The surface this nanobody covered was a stretch of β-strand, together with the helix and loops beside it, on a predicted transcription regulator of the Lrp/AsnC family. Every structure and outcome here was computed, and none was confirmed by experiment.

Target sequence: MVTAFILMVTAAGKEREVMEKLLAMPEVKEAYVVYGEYDLVVKVETETLKDLDQFITEKIRRMPEIQMTSTMIAI

Starting nanobody: QVQLAETGGGLVQPGGARTLSCAASESIFRTYTMGWYRQAPGKPRELVAEITRDGSTKYGDSLKGRFTISRDNAANTVNLQMNNLAPEDTALYYCNANYREGLYARDYWGQGTQVTVSS

Backbone model:
């Protein structure tokens, strides 16, 4: 089990739309629109690091509304 | 703050060629895998090509052979040579910089540059 927190910047005005799309994904456990330098904080869980990398490449990068991500894997 | 600057988009006739360029800071360019993605209207963003800092390349499935990614280390740019363009190549082309080290990863995206292949 791998737990990661992904901070995101979205296109202006797309924060809630992106949050709702993310929450529909089985890997996504929590998602919040936040104030500050980032627009979203997202908690994800995958079985392996390979699954996390695949989630990033096959789901996150496909969303053009996401402009930046920073992923921190929990220990 | 990381900035990626795409240039080279515009209108192209079918069969034509075009080079896209993405400029990044030296530190990003030396550390990150650089790449190009595209989004056609109504479709998700998809990989076109990426190149690691050591020069290894990967291409999207149906694009191999027409598109070439390269690095210009002196200019801190990554370039996408597109040949034999067709209307289905019409899309917003995004520069990407991505990085993975241990338990930490980052993705940065440019604003995109539009390539339109006239029919």
């Amino acid at each position: 089990m791998v737990t990661a927190f992904i901070l995101m910047v979205t296109a202006a005005g797309k924060e809630r739309e992106v949050m709702e799309k993310l929450l529909a994904m089985p890997e996504v456990k929590e998602a919040y629109v936040v104030y500050g330098e980032y627009d979203l904080v997202v908690k994800v869980e995958t079985e392996t690091l390979k699954d996390l990398d695949q989630f990033i490449t096959e789901k996150i990068r496909r969303m053009p509304e996401i402009q930046m991500t920073s992923t921190m894997i929990a220990i | 703050q990381v900035q990626l600057a795409e240039t080279g988009g515009g209108l192209v006739q079918p069969g034509g060629a075009r080079t896209l360029s993405c400029a990044a800071s030296e530190s990003i360019f030396r550390t990150y895998t650089m790449g190009w993605y595209r989004q056609a209207p109504g479709k998700p963003r998809e990989l076109v090509a990426e190149i690691t800092r050591d020069g290894s390349t990967k291409y999207g499935d149906s694009l191999k052979g027409r598109f070439t990614i390269s690095r210009d280390n002196a200019a801190n740019t990554v370039n996408l040579q597109m040949n034999n363009l067709a209307p289905e190549d019409t899309a917003l082309y995004y520069c990407n910089a991505n990085y993975r080290e241990g338990l930490y990863a980052r993705d940065y995206w440019g604003q995109g540059t539009q390539v339109t292949v006239s029919s």

Numbering is sequential along each chain, with no antibody scheme. The binder's CDR3 loop lay along the strand, where L103, A105, D107 and framework residue W109 paired backbones with target I73, T71, T69 and Q67. Binder Y37, N98, D107 and W109 gathered around R61 of the target's helix. Each step mutated the best design so far, called the reference.

Step 1 made D107→N. The aspartate had formed a salt bridge with target R61, besides its backbone hydrogen bond to T69. The variant was predicted to bind far worse and was dropped. It could not be placed on the target with confidence. Asparagine is nearly the same shape but neutral, so the missing charge was the likely cause.

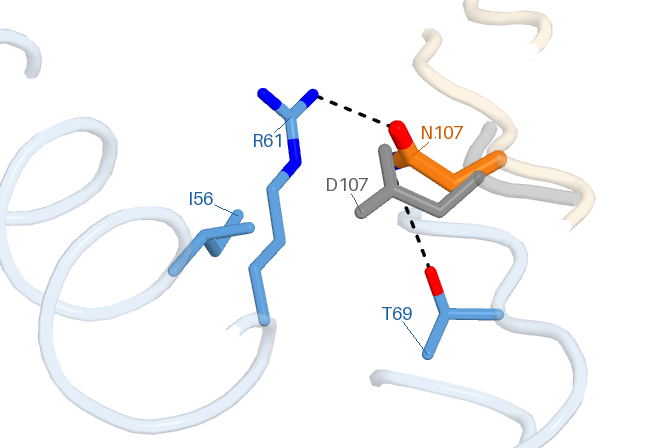
D107→N near target I56, R61 and T69, with the old side chain gray, the new one orange and target residues blue. Dashes in these pictures mark polar contacts in a single prediction; a bond that most other predictions lack is treated as absent in the text.

Step 2 tried Y104→L, replacing a tyrosine that hydrogen-bonded to target S70 and rested on M72. With this mutation, predicted binding stayed about the same, and the reference was unchanged. Leucine only grazed target T71 and M72, which suggested that the tyrosine's contacts brought little net benefit.

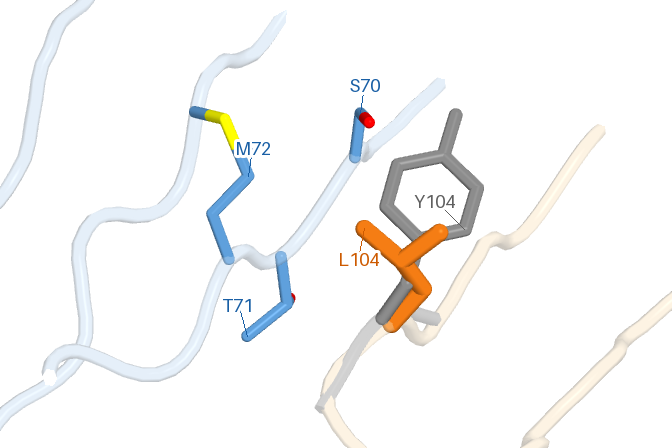
Y104→L beside target S70, T71 and M72.

Step 3 combined R100→V and G102→K. The arginine had made a salt bridge with target D53, while the glycine just brushed I73. The pair was likely a setback. Valine found no lasting contact, and lysine did no more than glycine had. Losing the salt bridge was a plausible cause, though neither mutation was tested alone.

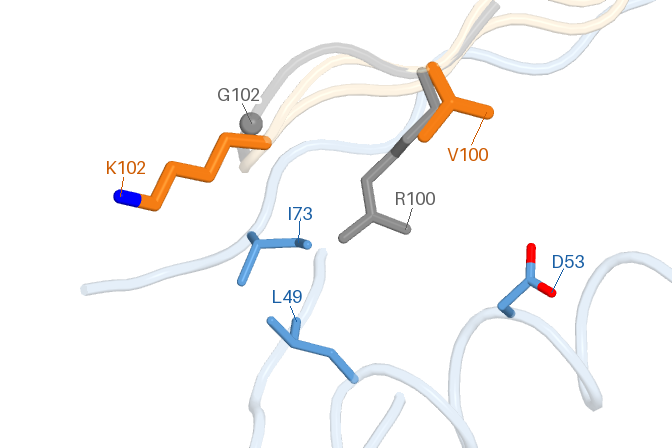
R100→V and G102→K with target L49, D53 and I73.

Step 4 made D107→R, again at the aspartate paired with target R61. The computed call was a large loss of binding. No reliable bound arrangement emerged, probably because the mutation replaced an attraction with two positive charges side by side.

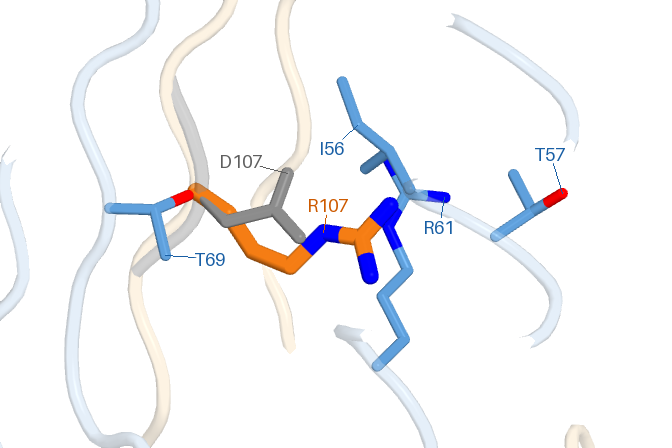
D107→R, overlaid on the reference's pose, with target I56, T57, R61 and T69.

Step 5 paired A105→N with Y108→F. The alanine had bonded to target T71 through its backbone, and the tyrosine lay against M68. Swapping these in was predicted to leave a much weaker binder. Both contacts survived, so they did not explain the drop, and neither mutation could be singled out.

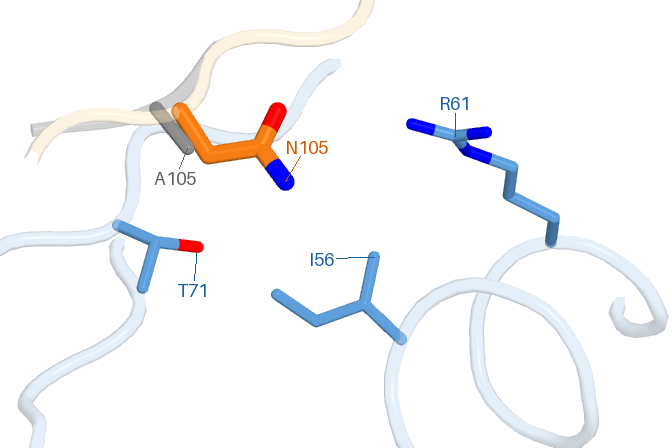
A105→N near target I56, R61 and T71.

Step 6 introduced N98→D where the asparagine leaned on target R61. This variant was dropped, with far worse modelled binding. The new aspartate did form a salt bridge with R61, and binder D107 gained a hydrogen bond to target T69. However, D107 stopped packing against R61, and binder R45 lost its bond to the backbone of target I66. A second acid may have disturbed an arrangement in which the arginine already had a partner.

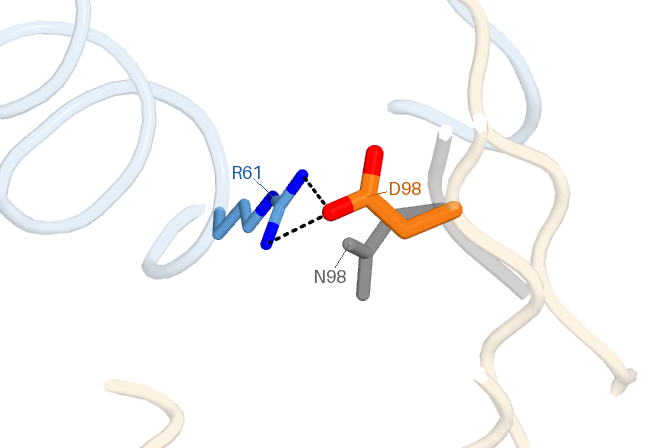
N98→D next to target R61.

Step 7 brought together N98→Q, G102→L and A105→Q. The old residues had, respectively, rested on target R61, skimmed I73 and paired with the T71 backbone. With all three mutations, expected binding went down. Q98 added a hydrogen bond to R61, but binder Y37 lost its own and D107 no longer packed there. The other two sites kept their contacts. Crowding around the target arginine was one possible explanation.

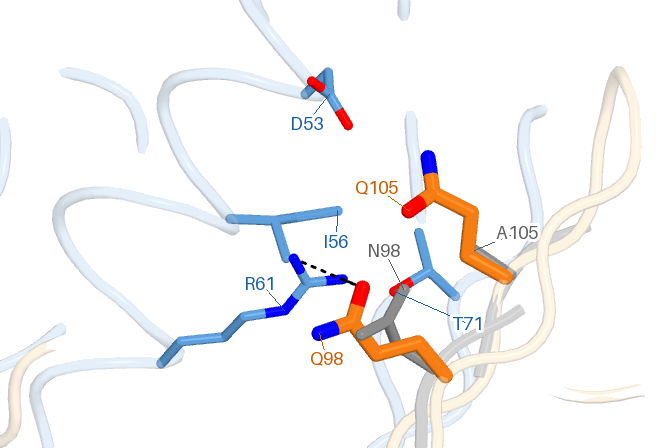
A105→Q and N98→Q among target D53, I56, R61 and T71.

Step 8 tested A105→P, at the alanine whose backbone met target T71. The prediction was a major setback. Proline retained a backbone bond to T71 and added packing against T71 and I73, while binder R100 ended up near the similarly charged target R61. That repulsion may have hurt, as may proline's rigid ring and missing amide hydrogen, which generally suit paired strands poorly.

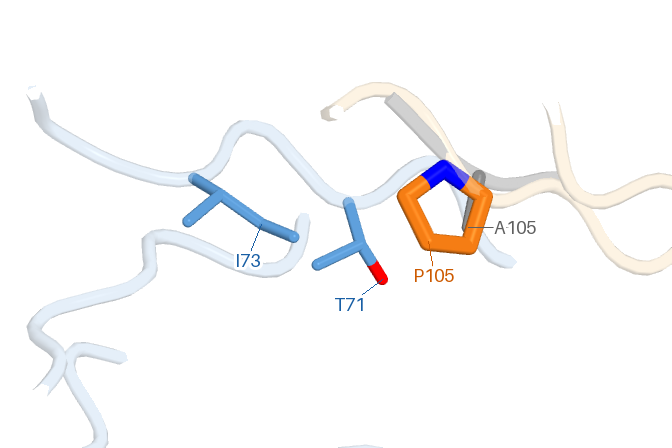
A105→P beside target T71 and I73.

Step 9 made G102→W and A105→L, at the glycine grazing target I73 and the alanine bonded to T71. The computed verdict on binding was a loss. Tryptophan hardly engaged I73, while leucine kept the backbone bond and pressed against target I56 and T71. These contacts offered no clear reason for the decline.

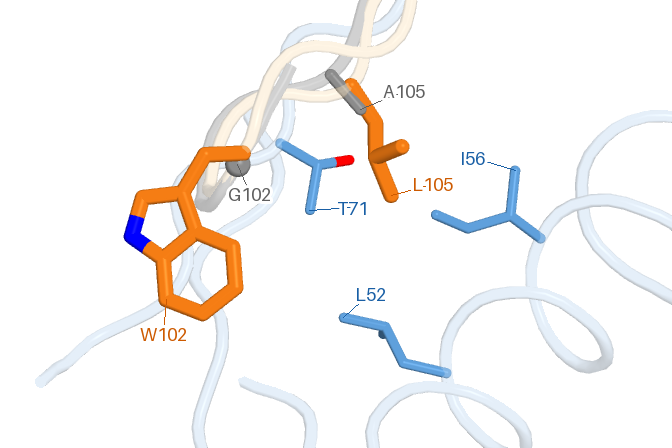
A105→L and G102→W with target L52, I56 and T71.

Step 10 tried Y108→L, replacing the tyrosine that lay on target M68. The swap gave a stronger predicted binder, which became the reference. Leucine still contacted M68, and binder Y104 now also packed against target S70. A smaller aliphatic side chain may have fitted the methionine better and let the neighbouring strand settle.

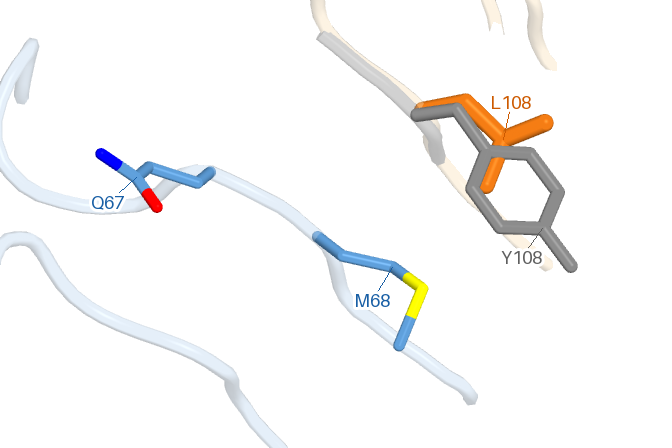
Y108→L beside target Q67 and M68.

Step 11 combined R100→I and Y104→I. The arginine had paired with target D53, and the tyrosine had hydrogen-bonded to S70 while resting on S70 and M72. The variant was expected to bind far worse and was discarded. The isoleucines made only glancing contact with D53 and T71, though binder R106 gained packing on target S70. As in step 3, the lost salt bridge was a suspect, perhaps compounded by losing the ring.

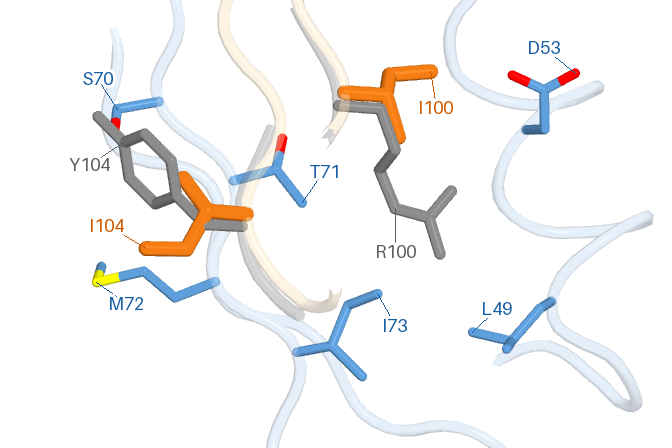
Y104→I and R100→I with target residues including D53, S70, T71 and M72.

Step 12 made G102→E and Y104→F. The glycine had scarcely reached target I73, and the tyrosine had its hydrogen bond to S70 and packing on S70 and M72. Predicted binding went up, and both mutations joined the reference. Phenylalanine kept the packing without the hydrogen bond, while glutamate stayed at the fringe of I73. The hydroxyl looked dispensable, but the contacts did not reveal which mutation helped.

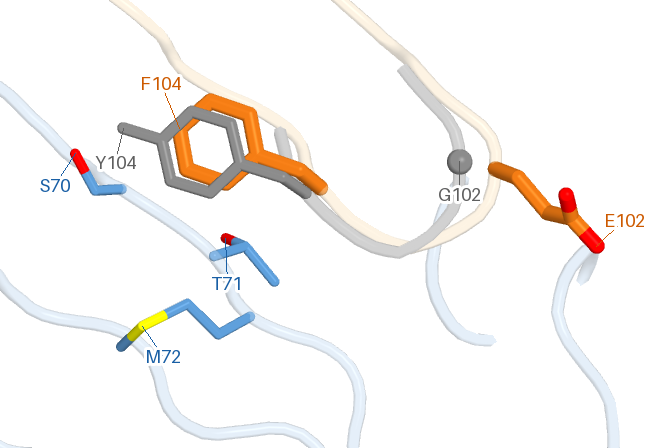
Y104→F and G102→E with target S70, T71 and M72.

Step 13 paired L103→Y with D107→Y. The leucine had bonded to the backbone of target I73 and nestled against I73 and I75, while the aspartate held R61. This was likely a severe setback. Y103 preserved the leucine's contacts, but Y107 kept only the backbone bond to target T69. Binder R106 gained packing on target S70, whereas framework Q39 and R45 lost contacts with target P64 and R62. The broken salt bridge seemed the likeliest cause.

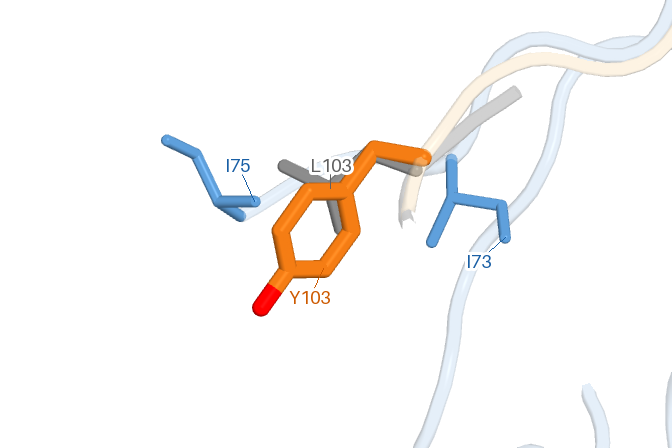
L103→Y beside target I73 and I75.

Step 14 repeated D107→R on the updated reference, where the aspartate still bridged to target R61. The modelled result was again a large loss, with no trustworthy placement on the target. The mutations gained since step 4 apparently could not offset a reversed charge here.

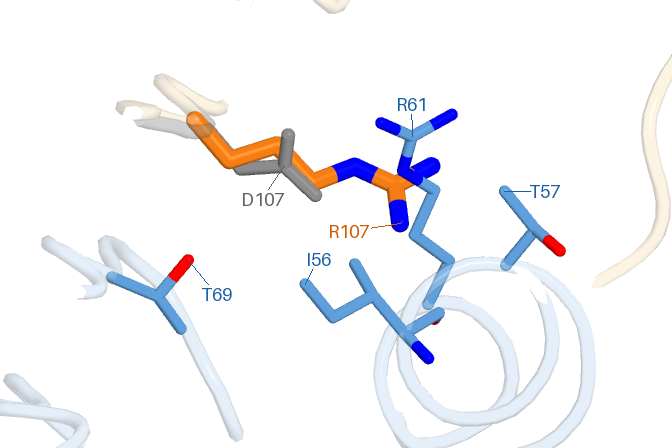
D107→R, overlaid on the updated reference's pose, with target I56, T57, R61 and T69.

Step 15 made R53→T, Y99→L and R106→E in the binder. Neither R53, in CDR2, nor Y99 had touched the target consistently, while R106 hydrogen-bonded to target S70. Swapping in the trio strengthened predicted binding, and all three were carried forward. T53 and L99 still lacked stable contacts, E106 kept the hydrogen bond, and binder R100 added packing against target D53. Reducing the binder's positive charge may have suited a site containing target R61 and R62, but no single mutation could be credited.

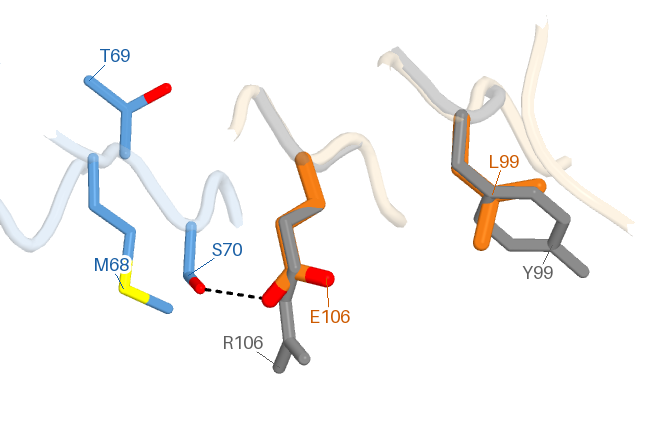
R106→E and Y99→L with target M68, T69 and S70.

Step 16 combined two reversions, L99→Y and F104→Y, with D107→E. The leucine had no regular partner, the phenylalanine rested on target S70, and the aspartate paired with R61. The variant was predicted to bind worse and was set aside. Glutamate kept the salt bridge, and Y104 engaged target S70 and M72. Yet binder N98 and R100 lost packing on target R61 and D53, and E106 lost its bond to S70. The longer acid may have shifted its neighbours, though the reversions could also have been responsible.

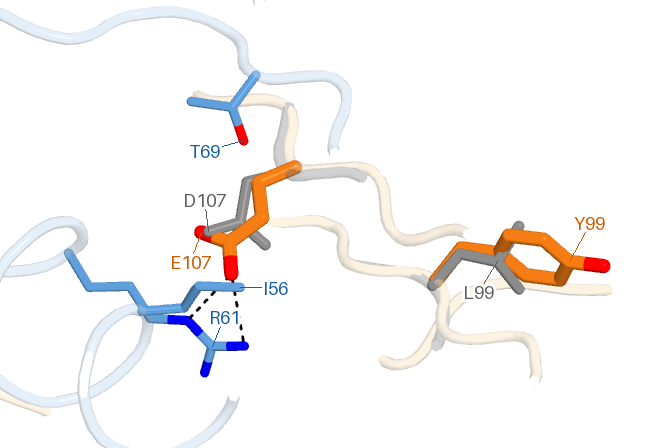
D107→E and L99→Y with target I56, R61 and T69.

Step 17 tried N98→Q, L103→R and D107→N. The asparagine and aspartate had both contacted target R61, and the leucine had covered I73 and I75. With these mutations, computed binding fell sharply. Q98 hydrogen-bonded to R61, but positions 103 and 107 retained only their backbone bonds. Binder R45 lost its hold on target R62 and I66, although binder F104 and E106 gained some packing. Removing the charge at 107 had been costly alone, and the lost hydrophobic contact may have added to the damage.

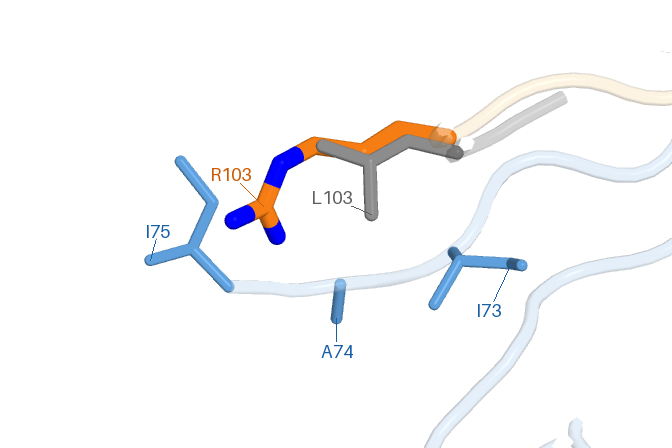
L103→R beside target I73, A74 and I75.

The best design overall came from step 15 and carried R53→T, Y99→L, G102→E, Y104→F, R106→E and Y108→L. It was predicted to bind far better than the starting nanobody, with a confidently modelled interface.

Final nanobody: QVQLAETGGGLVQPGGARTLSCAASESIFRTYTMGWYRQAPGKPRELVAEITTDGSTKYGDSLKGRFTISRDNAANTVNLQMNNLAPEDTALYYCNANLREELFAEDLWGQGTQVTVSS

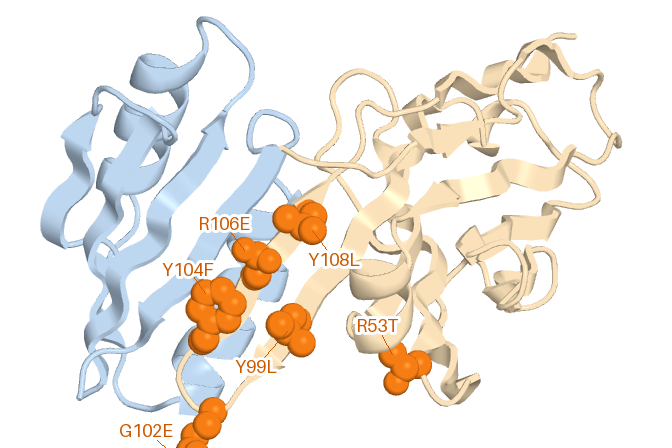
The final complex, with the target pale blue, the binder pale orange and side chains that differ from the start as orange spheres.

For this target, the predictions favored a CDR3 that paired with the exposed strand and placed aspartate at 107, facing target R61. Every variant without that negative charge fared far worse, and even glutamate appeared only in a losing combination. They also favored neutral asparagine at 98, arginine at 100 to meet target D53, and small alanine at 105, although much of the evidence for these came from combined mutations.

Along the strand, the preferred design used hydrophobic side chains: leucine at 103 against target I73 and I75, phenylalanine at 104 over S70, and leucine at 108 against M68, the only gain traced to one mutation. Framework Y37, Q39, P44, R45 and W109 completed the interface around target R61 to Q67, but were never varied.

The predictions argued against a second acid at binder position 98, proline at 105, and giving up either salt bridge. They favored refining the packing along the strand while leaving the network around target R61 intact.